The starting design was a 70-residue helical minibinder directed at a polysaccharide biosynthesis protein from Bacteroidota. It had no well-defined position on the target, so none of its contacts could be assigned. All structures here were computed, and the binding outcomes are predictions drawn from them, not measurements.

Target sequence: MKIGIVFSGGGHYLEAMNACRTLVGQGQHSFFYVTYRQKHPPGGGARVHYVAHPKHGWAARRLWLLLINFVQSLAVYAKEKPDLIISTGADVTLSIMLITKLFGKKVVFIESGANVTQPSLTGRLIYRFADLFIIQWQELKTHYPRAIYGGPLL

Starting design: SGLELPEDIRALLPDDPRAAEIIEIYVVIFLDYVRRDRARGGLPDDEEGAADVLAQIRGFVEQFVAAYRQ

The predicted pose of the binder on its target:
Amino acid sequence: MKIGIVFSGGGHYLEAMNACRTLVGQGQHSFFYVTYRQKHPPGGGARVHYVAHPKHGWAARRLWLLLINFVQSLAVYAKEKPDLIISTGADVTLSIMLITKLFGKKVVFIESGANVTQPSLTGRLIYRFADLFIIQWQELKTHYPRAIYGGPLL
Amino acid sequence: SGLELPEDIRALLPDDPRAAEIIEIYVVIFLDYVRRDRARGGLPDDEEGAADVLAQIRGFVEQFVAAYRQ
Repeated sequence: MKIGIVFSGGGHYLEAMNACRTLVGQGQHSFFYVTYRQKHPPGGGARVHYVAHPKHGWAARRLWLLLINFVQSLAVYAKEKPDLIISTGADVTLSIMLITKLFGKKVVFIESGANVTQPSLTGRLIYRFADLFIIQWQELKTHYPRAIYGGPLL
Repeated sequence: SGLELPEDIRALLPDDPRAAEIIEIYVVIFLDYVRRDRARGGLPDDEEGAADVLAQIRGFVEQFVAAYRQ
């Protein structure tokens, strides 16, 4: 299968690498990454696609960055045609997940370990559409009753 | 080595090999979580902990199969 591993920076990146280590190591699938441009790009041999980072700020700027991210994510989807997207959040990954679902493909979402008791915005939006929704803390079960508890990644 | 599923979980899998492959990907991801949690002293590595892990795998296999049949 072709699998996109999509993440934000910092802890989200490390969570994504830890969650997918065995899957990537098996060598049975083709992988690509989607993230935003950072000082230290992701390592490894997989292709990397960069999309706009919808930073916090004025609501109009954030909305504009989300629109740019959506258009870029659509271009990535058209180029890669993935069977499955695996995301560790945050907002940078929302559009590629939604586009993947719109084309009848599968989405795995992993709520970040930073979200111990409170859902992320991205998590709340994708929860109804994700095919597998994983939480790192049992406390989130009250917000995500259908989620699977997987424990911490970090 | 390869992924091993209990026979009663394998019996739930759809005949479609692509759907079965997707479920195996989900199980691989989940088992990586379990290994990490056990390494931190979270989930127990005993018969009760093994049964809980299998129950969670069964749960999301059942959810997937229900969605797949639509």

Each trial mutated the parent sequence, meaning the best design up to that point. Residues belong to the binder unless marked as the target's.

## Trial 1: Y26V+F64D

Two aromatic residues without assigned partners were replaced, Tyr26 in helix 2 by valine and Phe64 in helix 3 by aspartate. In silico, the pair lowered affinity for the target and was dropped. The variant's placement was also uncertain, leaving no contacts to explain the loss.

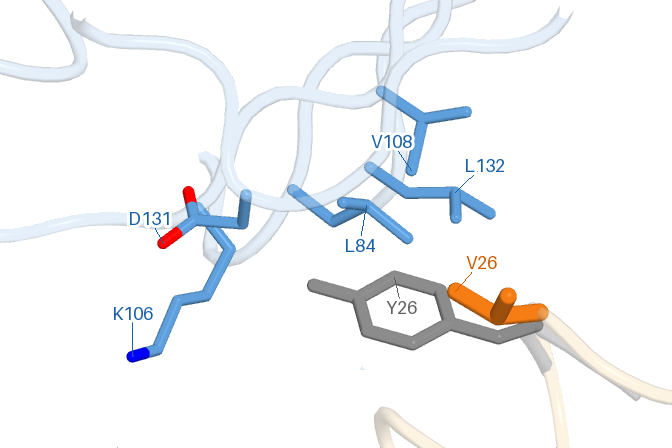
Y26V, with the old side chain in gray, the new one in orange, and target Leu84, Val108 and Leu132 in blue. The close-ups each come from a single predicted structure, whose polar contacts are dashed; the discussion ignores those that don't recur across predictions.

## Trial 2: R36A

Arg36 in helix 2 was cut back to alanine, removing a long, positively charged side chain. The predicted affinity roughly equaled that of the parent sequence, which was retained. With neither design reliably placed, this said little about the arginine's role.

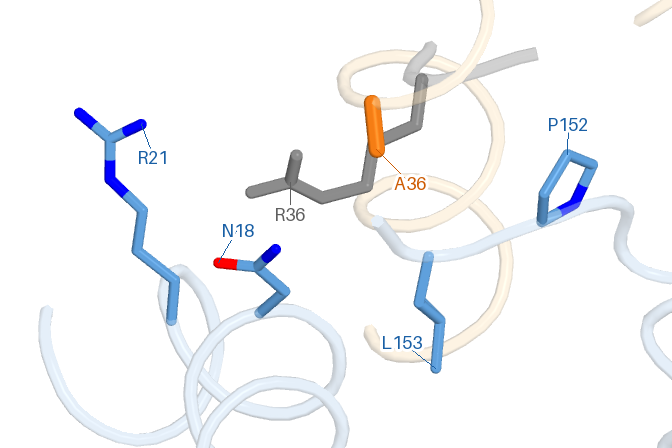
R36A with target Asn18, Arg21, Pro152 and Leu153.

## Trial 3: I25Y+F60Y

Tyrosine replaced both Ile25 in helix 2 and Phe60 in helix 3, adding a phenol ring to one site and just a hydroxyl to the other. Against the parent sequence, the prediction was logged as worse. No dependable binding mode emerged, and neither mutation was kept.

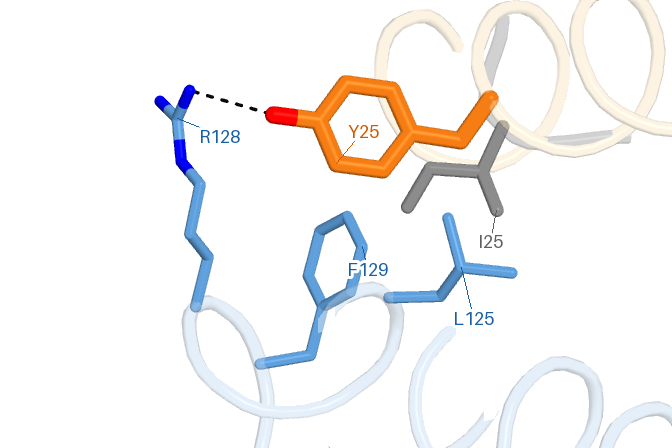
I25Y with target Leu125, Arg128 and Phe129, the old binder overlaid on the new pose.

## Trial 4: R40I+Q63W

Arg40 in helix 2 became isoleucine and Gln63 in helix 3 became tryptophan. The variant behaved as a compromised binder in the prediction and was set aside. The added hydrophobic surface had not settled it onto the target.

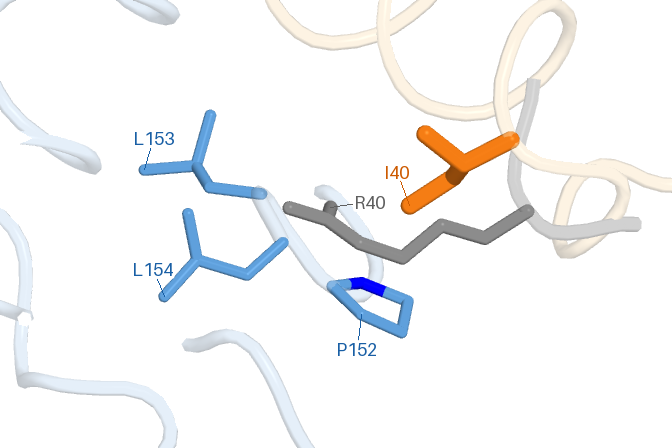
R40I with target Pro152, Leu153 and Leu154, the old binder overlaid on the new pose.

## Trial 5: I22V+Y26I+Q63D

Ile22 and Tyr26 in helix 2 gave way to smaller hydrophobic residues, and Gln63 to an acidic one. Upon these mutations, the complex was predicted to form less readily, so the parent sequence stayed. The pose remained too uncertain to suggest a cause.

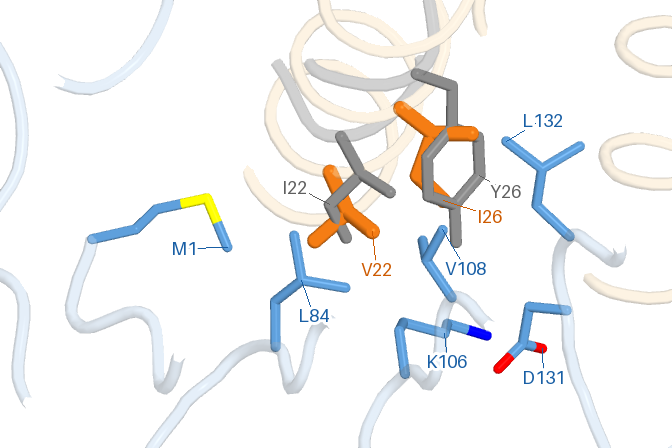
Y26I and I22V with target Met1, Lys106, Val108 and Leu132.

## Trial 6: R40A

Arg40, still without an identifiable partner, was shortened to alanine. In silico, affinity was essentially unaltered, and the mutation was not carried forward. The binder's position stayed unresolved.

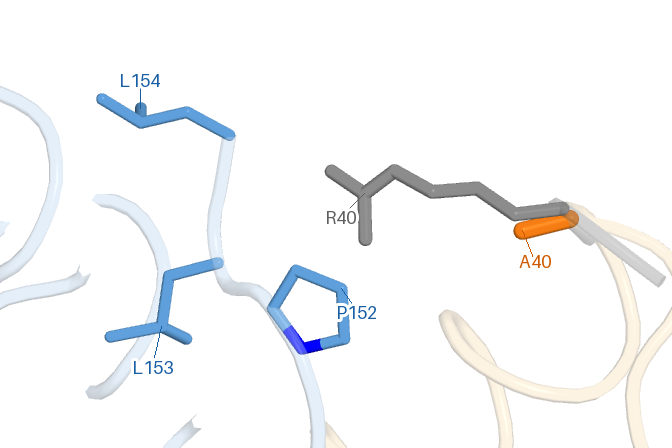
R40A with target Pro152, Leu153 and Leu154.

## Trial 7: E21Y+I25W+V28Y

Glu21, Ile25 and Val28, on successive turns of helix 2, all became large aromatics. The computed affinity trailed that of the parent sequence, and the set was discarded. Without a trustworthy pose, the loss could not be traced to any ring.

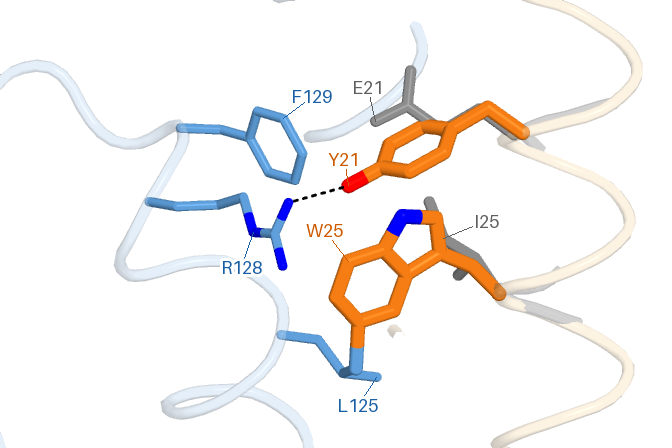
I25W and E21Y with target Leu125, Arg128 and Phe129, the old binder overlaid on the new pose.

## Trial 8: Q63I

The polar Gln63 in helix 3 was exchanged for a branched, nonpolar isoleucine. Predicted binding was logged as about equivalent, and the parent sequence stood. Neither side chain could be assigned a contact.

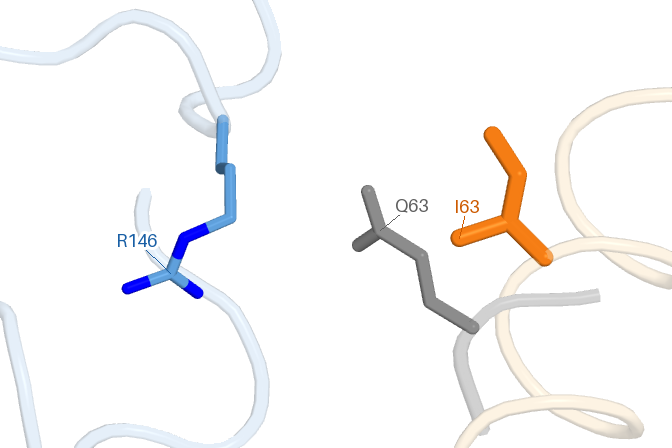
Q63I with target Arg146.

## Trial 9: Y33M

Tyr33 in helix 2, whose partners were unknown, became methionine. In the model, the variant behaved as a greatly improved binder, and it became the parent sequence.

The binder now took a definite position, with Met33 nestled against target Ile110, Ile134, Gly150 and Leu153. A flexible, nonpolar side chain probably fitted this hydrophobic pocket where a rigid ring with a hydroxyl could not. Along the same helix, Ile25 and Ile29 met further nonpolar target residues, while helix 3 contributed Phe60.

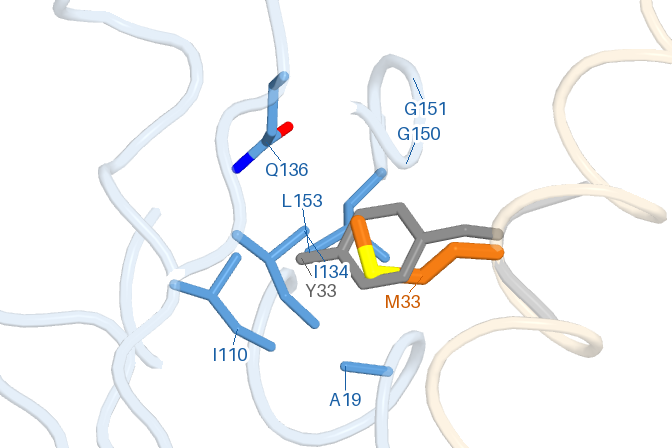
Y33M with target Ile110, Ile134, Gly150 and Leu153.

## Trial 10: R36A

Alanine again replaced Arg36, which now hydrogen-bonded to the backbone of target Asn18 and lay against target Asn18 and Leu153, close to the like charge of target Arg21. Upon R36A, the modeled complex formed far less readily, and the mutation was rejected.

Ala36 only grazed target Pro152 and Leu153, and was probably too short to hold this edge of the site. The same mutation had been neutral in trial 2, presumably because there was no settled interface to damage.

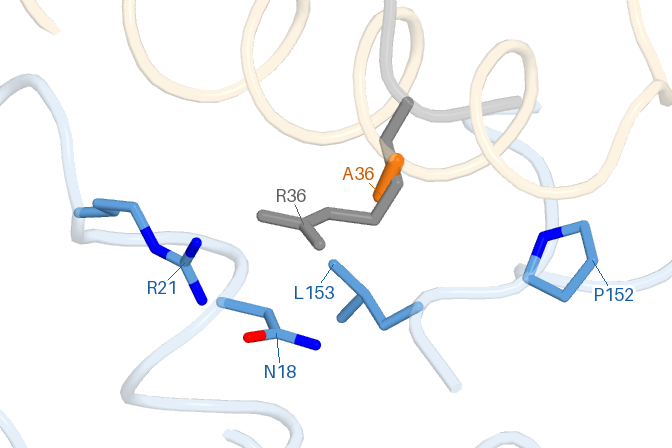
R36A with target Asn18, Arg21, Pro152 and Leu153.

## Trial 11: I22L+R36M

Ile22, which rested on target Met1 and Lys106, became leucine, and Arg36, bonded to target Asn18, became methionine. In silico, affinity fell sharply, and the pair was dropped.

Both new residues kept the old packing partners, but the hydrogen bond from position 36 disappeared, as did one from Gln56 to the backbone of target Tyr149. These losses or the altered branching at position 22 may have mattered, but the trial did not separate them.

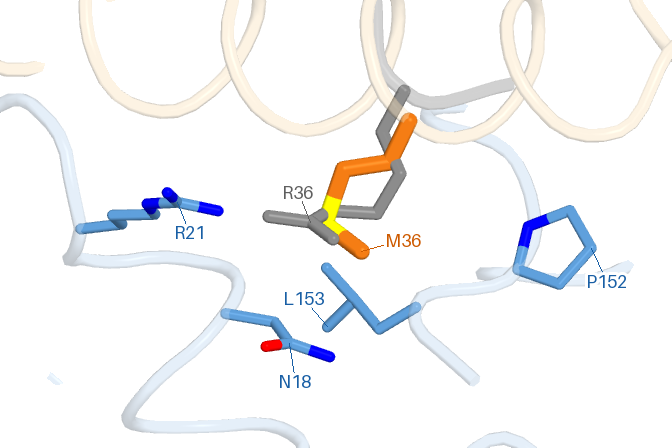
R36M with target Asn18, Arg21, Pro152 and Leu153.

## Trial 12: I25M+M33Y+R40W

Ile25, which sat among target Ile3, Leu23, His29 and Leu84, became methionine, and Met33 in its pocket reverted to tyrosine. Tryptophan replaced Arg40, which hydrogen-bonded to the backbone of target Pro152 and Leu154. Predicted affinity fell far behind that of the parent sequence, which was retained.

The binder no longer had a clear placement. Given trial 9, Tyr33 was the likeliest cause, although the other mutations could have contributed.

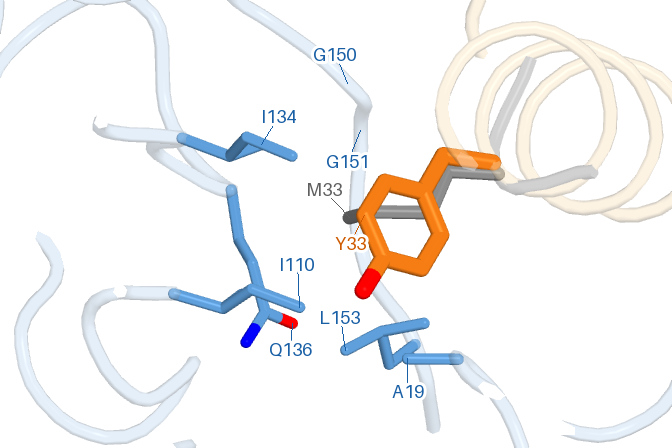
M33Y with target Ile110, Ile134, Gly150 and Leu153, the variant overlaid on the earlier design's pose.

## Trial 13: F60Y+F64R

In helix 3, Phe60 covered target Leu132 and Ile148, and Phe64 leaned on target Lys106. They became tyrosine and arginine, respectively. The prediction was logged as far worse than for the parent sequence, and neither was kept.

Tyr60 retained only target Ile148, while Arg64 hydrogen-bonded to the backbone of target Asp131. Gln56 lost its contacts with target Ile148 and Tyr149, suggesting that helix 3 sat less snugly despite the new bond.

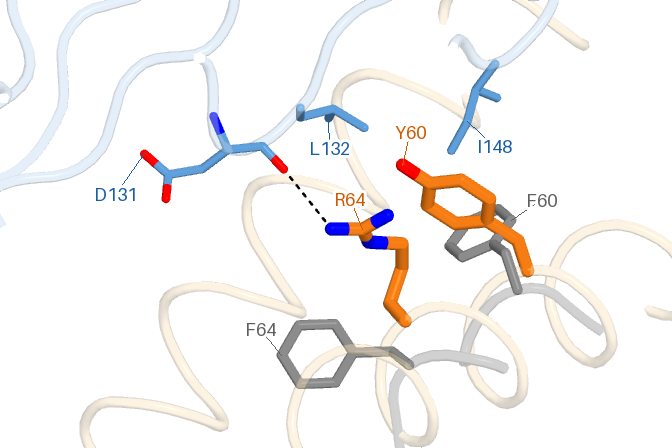
F60Y and F64R with target Asp131, Leu132 and Ile148, the old binder overlaid on the new pose.

## Trial 14: I29Y

Ile29, in the middle of helix 2 against target Leu23 and Ile86, became tyrosine. The variant was modeled as a severely compromised binder and was discarded.

Tyr29 reached target Ala19, Ile110, Ile134, Gly150 and Leu153, largely the pocket used by Met33. The binder shifted, and Glu21, Ile22 and Ile25 lost contacts with target Met1 or His29. The ring was probably too large for the isoleucine's place.

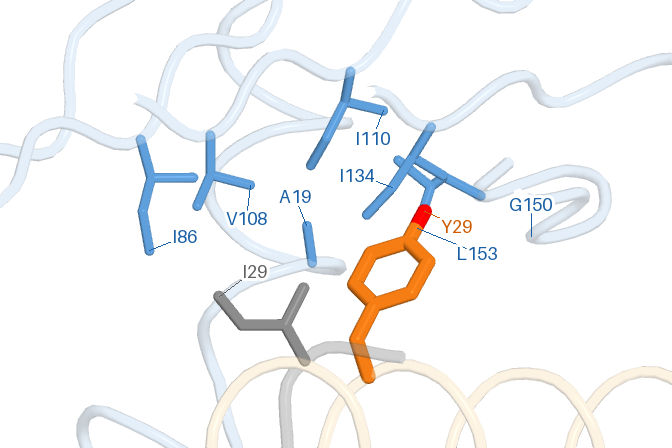
I29Y with target Ala19, Ile86, Ile110, Ile134 and Leu153.

## Trial 15: L3F+F64Q

Leu3, in the N-terminal loop with no lasting target contact, became phenylalanine, and Phe64, against target Lys106, became glutamine. Upon these mutations, the complex was predicted to form more readily, and both entered the parent sequence.

Phe3 only brushed target Gln26, and Gln64 made similarly light contact with target Asp131 and Leu132. Some packing elsewhere was lost, so the contacts did not explain the gain, and neither mutation could be credited alone.

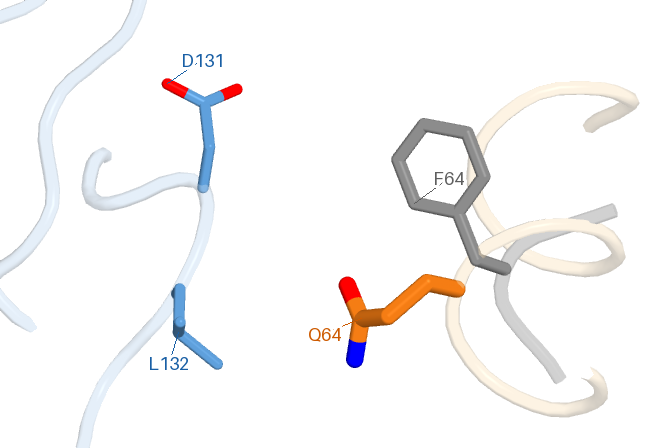
F64Q with target Asp131 and Leu132, the old binder overlaid on the new pose.

## Trial 16: V27A

Val27 in helix 2, which had no consistent target partner, was trimmed to alanine. In silico, affinity stayed about the same, and the valine was retained. Ala27 also lay outside the interface, which probably explained the tolerance.

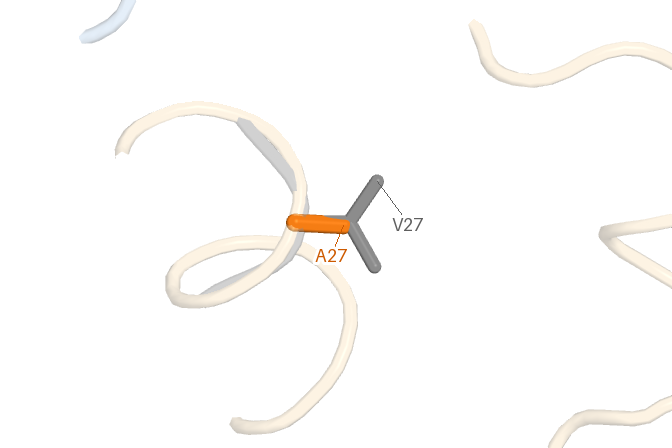
V27A, with no target residue near enough to be drawn.

## Trial 17: D32R+R36H+D37I

Three helix 2 residues changed: Asp32, hydrogen-bonded to target Thr22; Arg36, against target Asn18 and Leu153; and Asp37, resting on target Gly151. The computed affinity roughly matched that of the parent sequence, which stayed in place.

Arg32 hydrogen-bonded to target Asn18 and touched target Ala19, but lay near the positive target Arg21. His36 bonded to the backbone of target Leu153, and Ile37 covered target Gly151 and Pro152. The new interactions may simply have offset those given up.

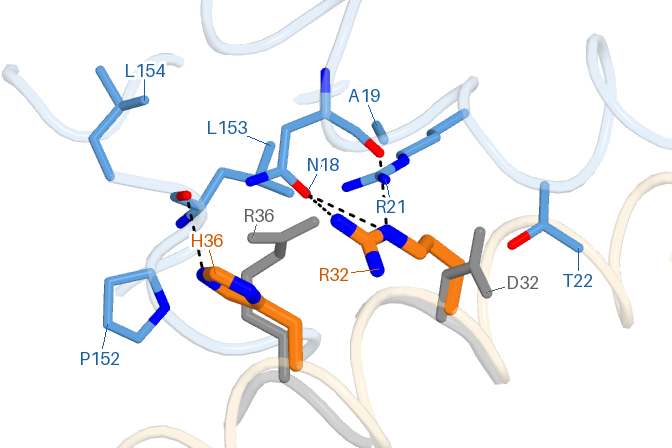
D32R and R36H with target Asn18, Ala19, Arg21, Thr22 and Leu153.

## Trial 18: L31Y+R36L+G41R

Leu31 and Gly41 in helix 2, neither in regular contact with the target, became tyrosine and arginine. Leucine replaced Arg36, which bonded to target Asn18 near target Arg21. Predicted binding was logged as better, and all three joined the parent sequence.

Tyr31 skimmed target Thr22, Leu36 kept contact with target Asn18, and Arg41 hydrogen-bonded to target Tyr149. Phe3 and Asp32 also gained hydrogen bonds, to target Gln26 and the backbone of target Arg21, respectively. These additions and relief of charge repulsion plausibly outweighed the bond lost with Arg36, though no mutation was tested alone.

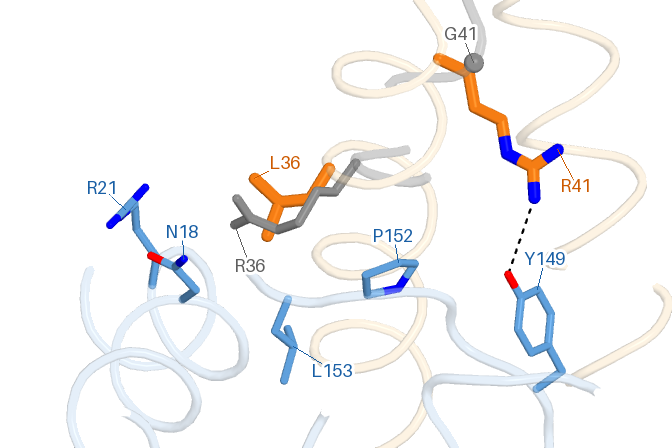
R36L and G41R with target Asn18, Arg21, Tyr149 and Leu153.

## Trial 19: Y26R+F30I+Q63A

Tyr26, lying across target Val108 and Leu132, became arginine. Phe30, against target Ile148, became isoleucine, and Gln63, which just reached the same residue, became alanine. The variant behaved as a much poorer binder in the prediction and was rejected.

Arg26 met target Asp131 and Leu132, Ile30 touched target Ile134, and Ala63 had no lasting partner. Placing a charge on a nonpolar patch and removing two rings probably weakened the packing, but each mutation's share was unknown.

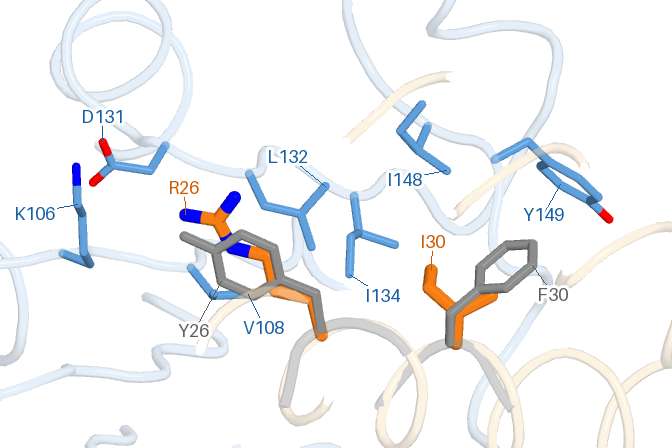
Y26R and F30I with target Val108, Asp131, Leu132, Ile134 and Ile148.

## The best design and what the target favors

The best design was the trial 18 variant, carrying L3F+L31Y+Y33M+R36L+G41R+F64Q. It was predicted to bind far better than the start, with a confidently modeled interface.

Final sequence: SGFELPEDIRALLPDDPRAAEIIEIYVVIFYDMVRLDRARRGLPDDEEGAADVLAQIRGFVEQQVAAYRQ

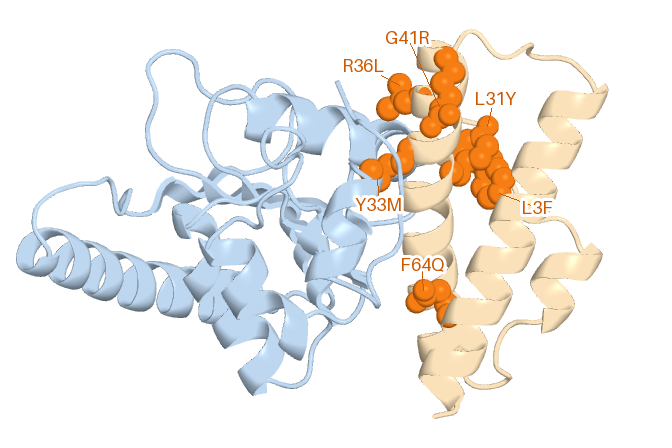
The whole final complex, with the target in pale blue, the binder in pale orange and the side chains that differ from the start as orange spheres.

The predictions favored a nonpolar face of helix 2 laid across the target's hydrophobic strands and the adjoining helix. The clearest preferences were flexible methionine at position 33, against target Ile110, Ile134, Gly150 and Leu153, and compact isoleucine at 29, against target Ile86 and Val108. Tyrosine was strongly disfavored at both. Around them, the models favored keeping aliphatic Ile22 and Ile25 and aromatic Tyr26, Phe30 and Phe60, although these were changed only in combinations.

At the rim, the favored design used Asp32 to hydrogen-bond with target Thr22 and Arg41 to reach target Tyr149. Position 36 seemed to need enough side chain to reach target Asn18 or Leu153, but its neighbors probably mattered too: leucine appeared in an improved variant, histidine in a neutral one and methionine in a much poorer one. Position 27 tolerated alanine, and position 64 did not need a ring. The predictions argued against alanine at 36 and, less directly, against adding charge or extra aromatic bulk to the nonpolar face.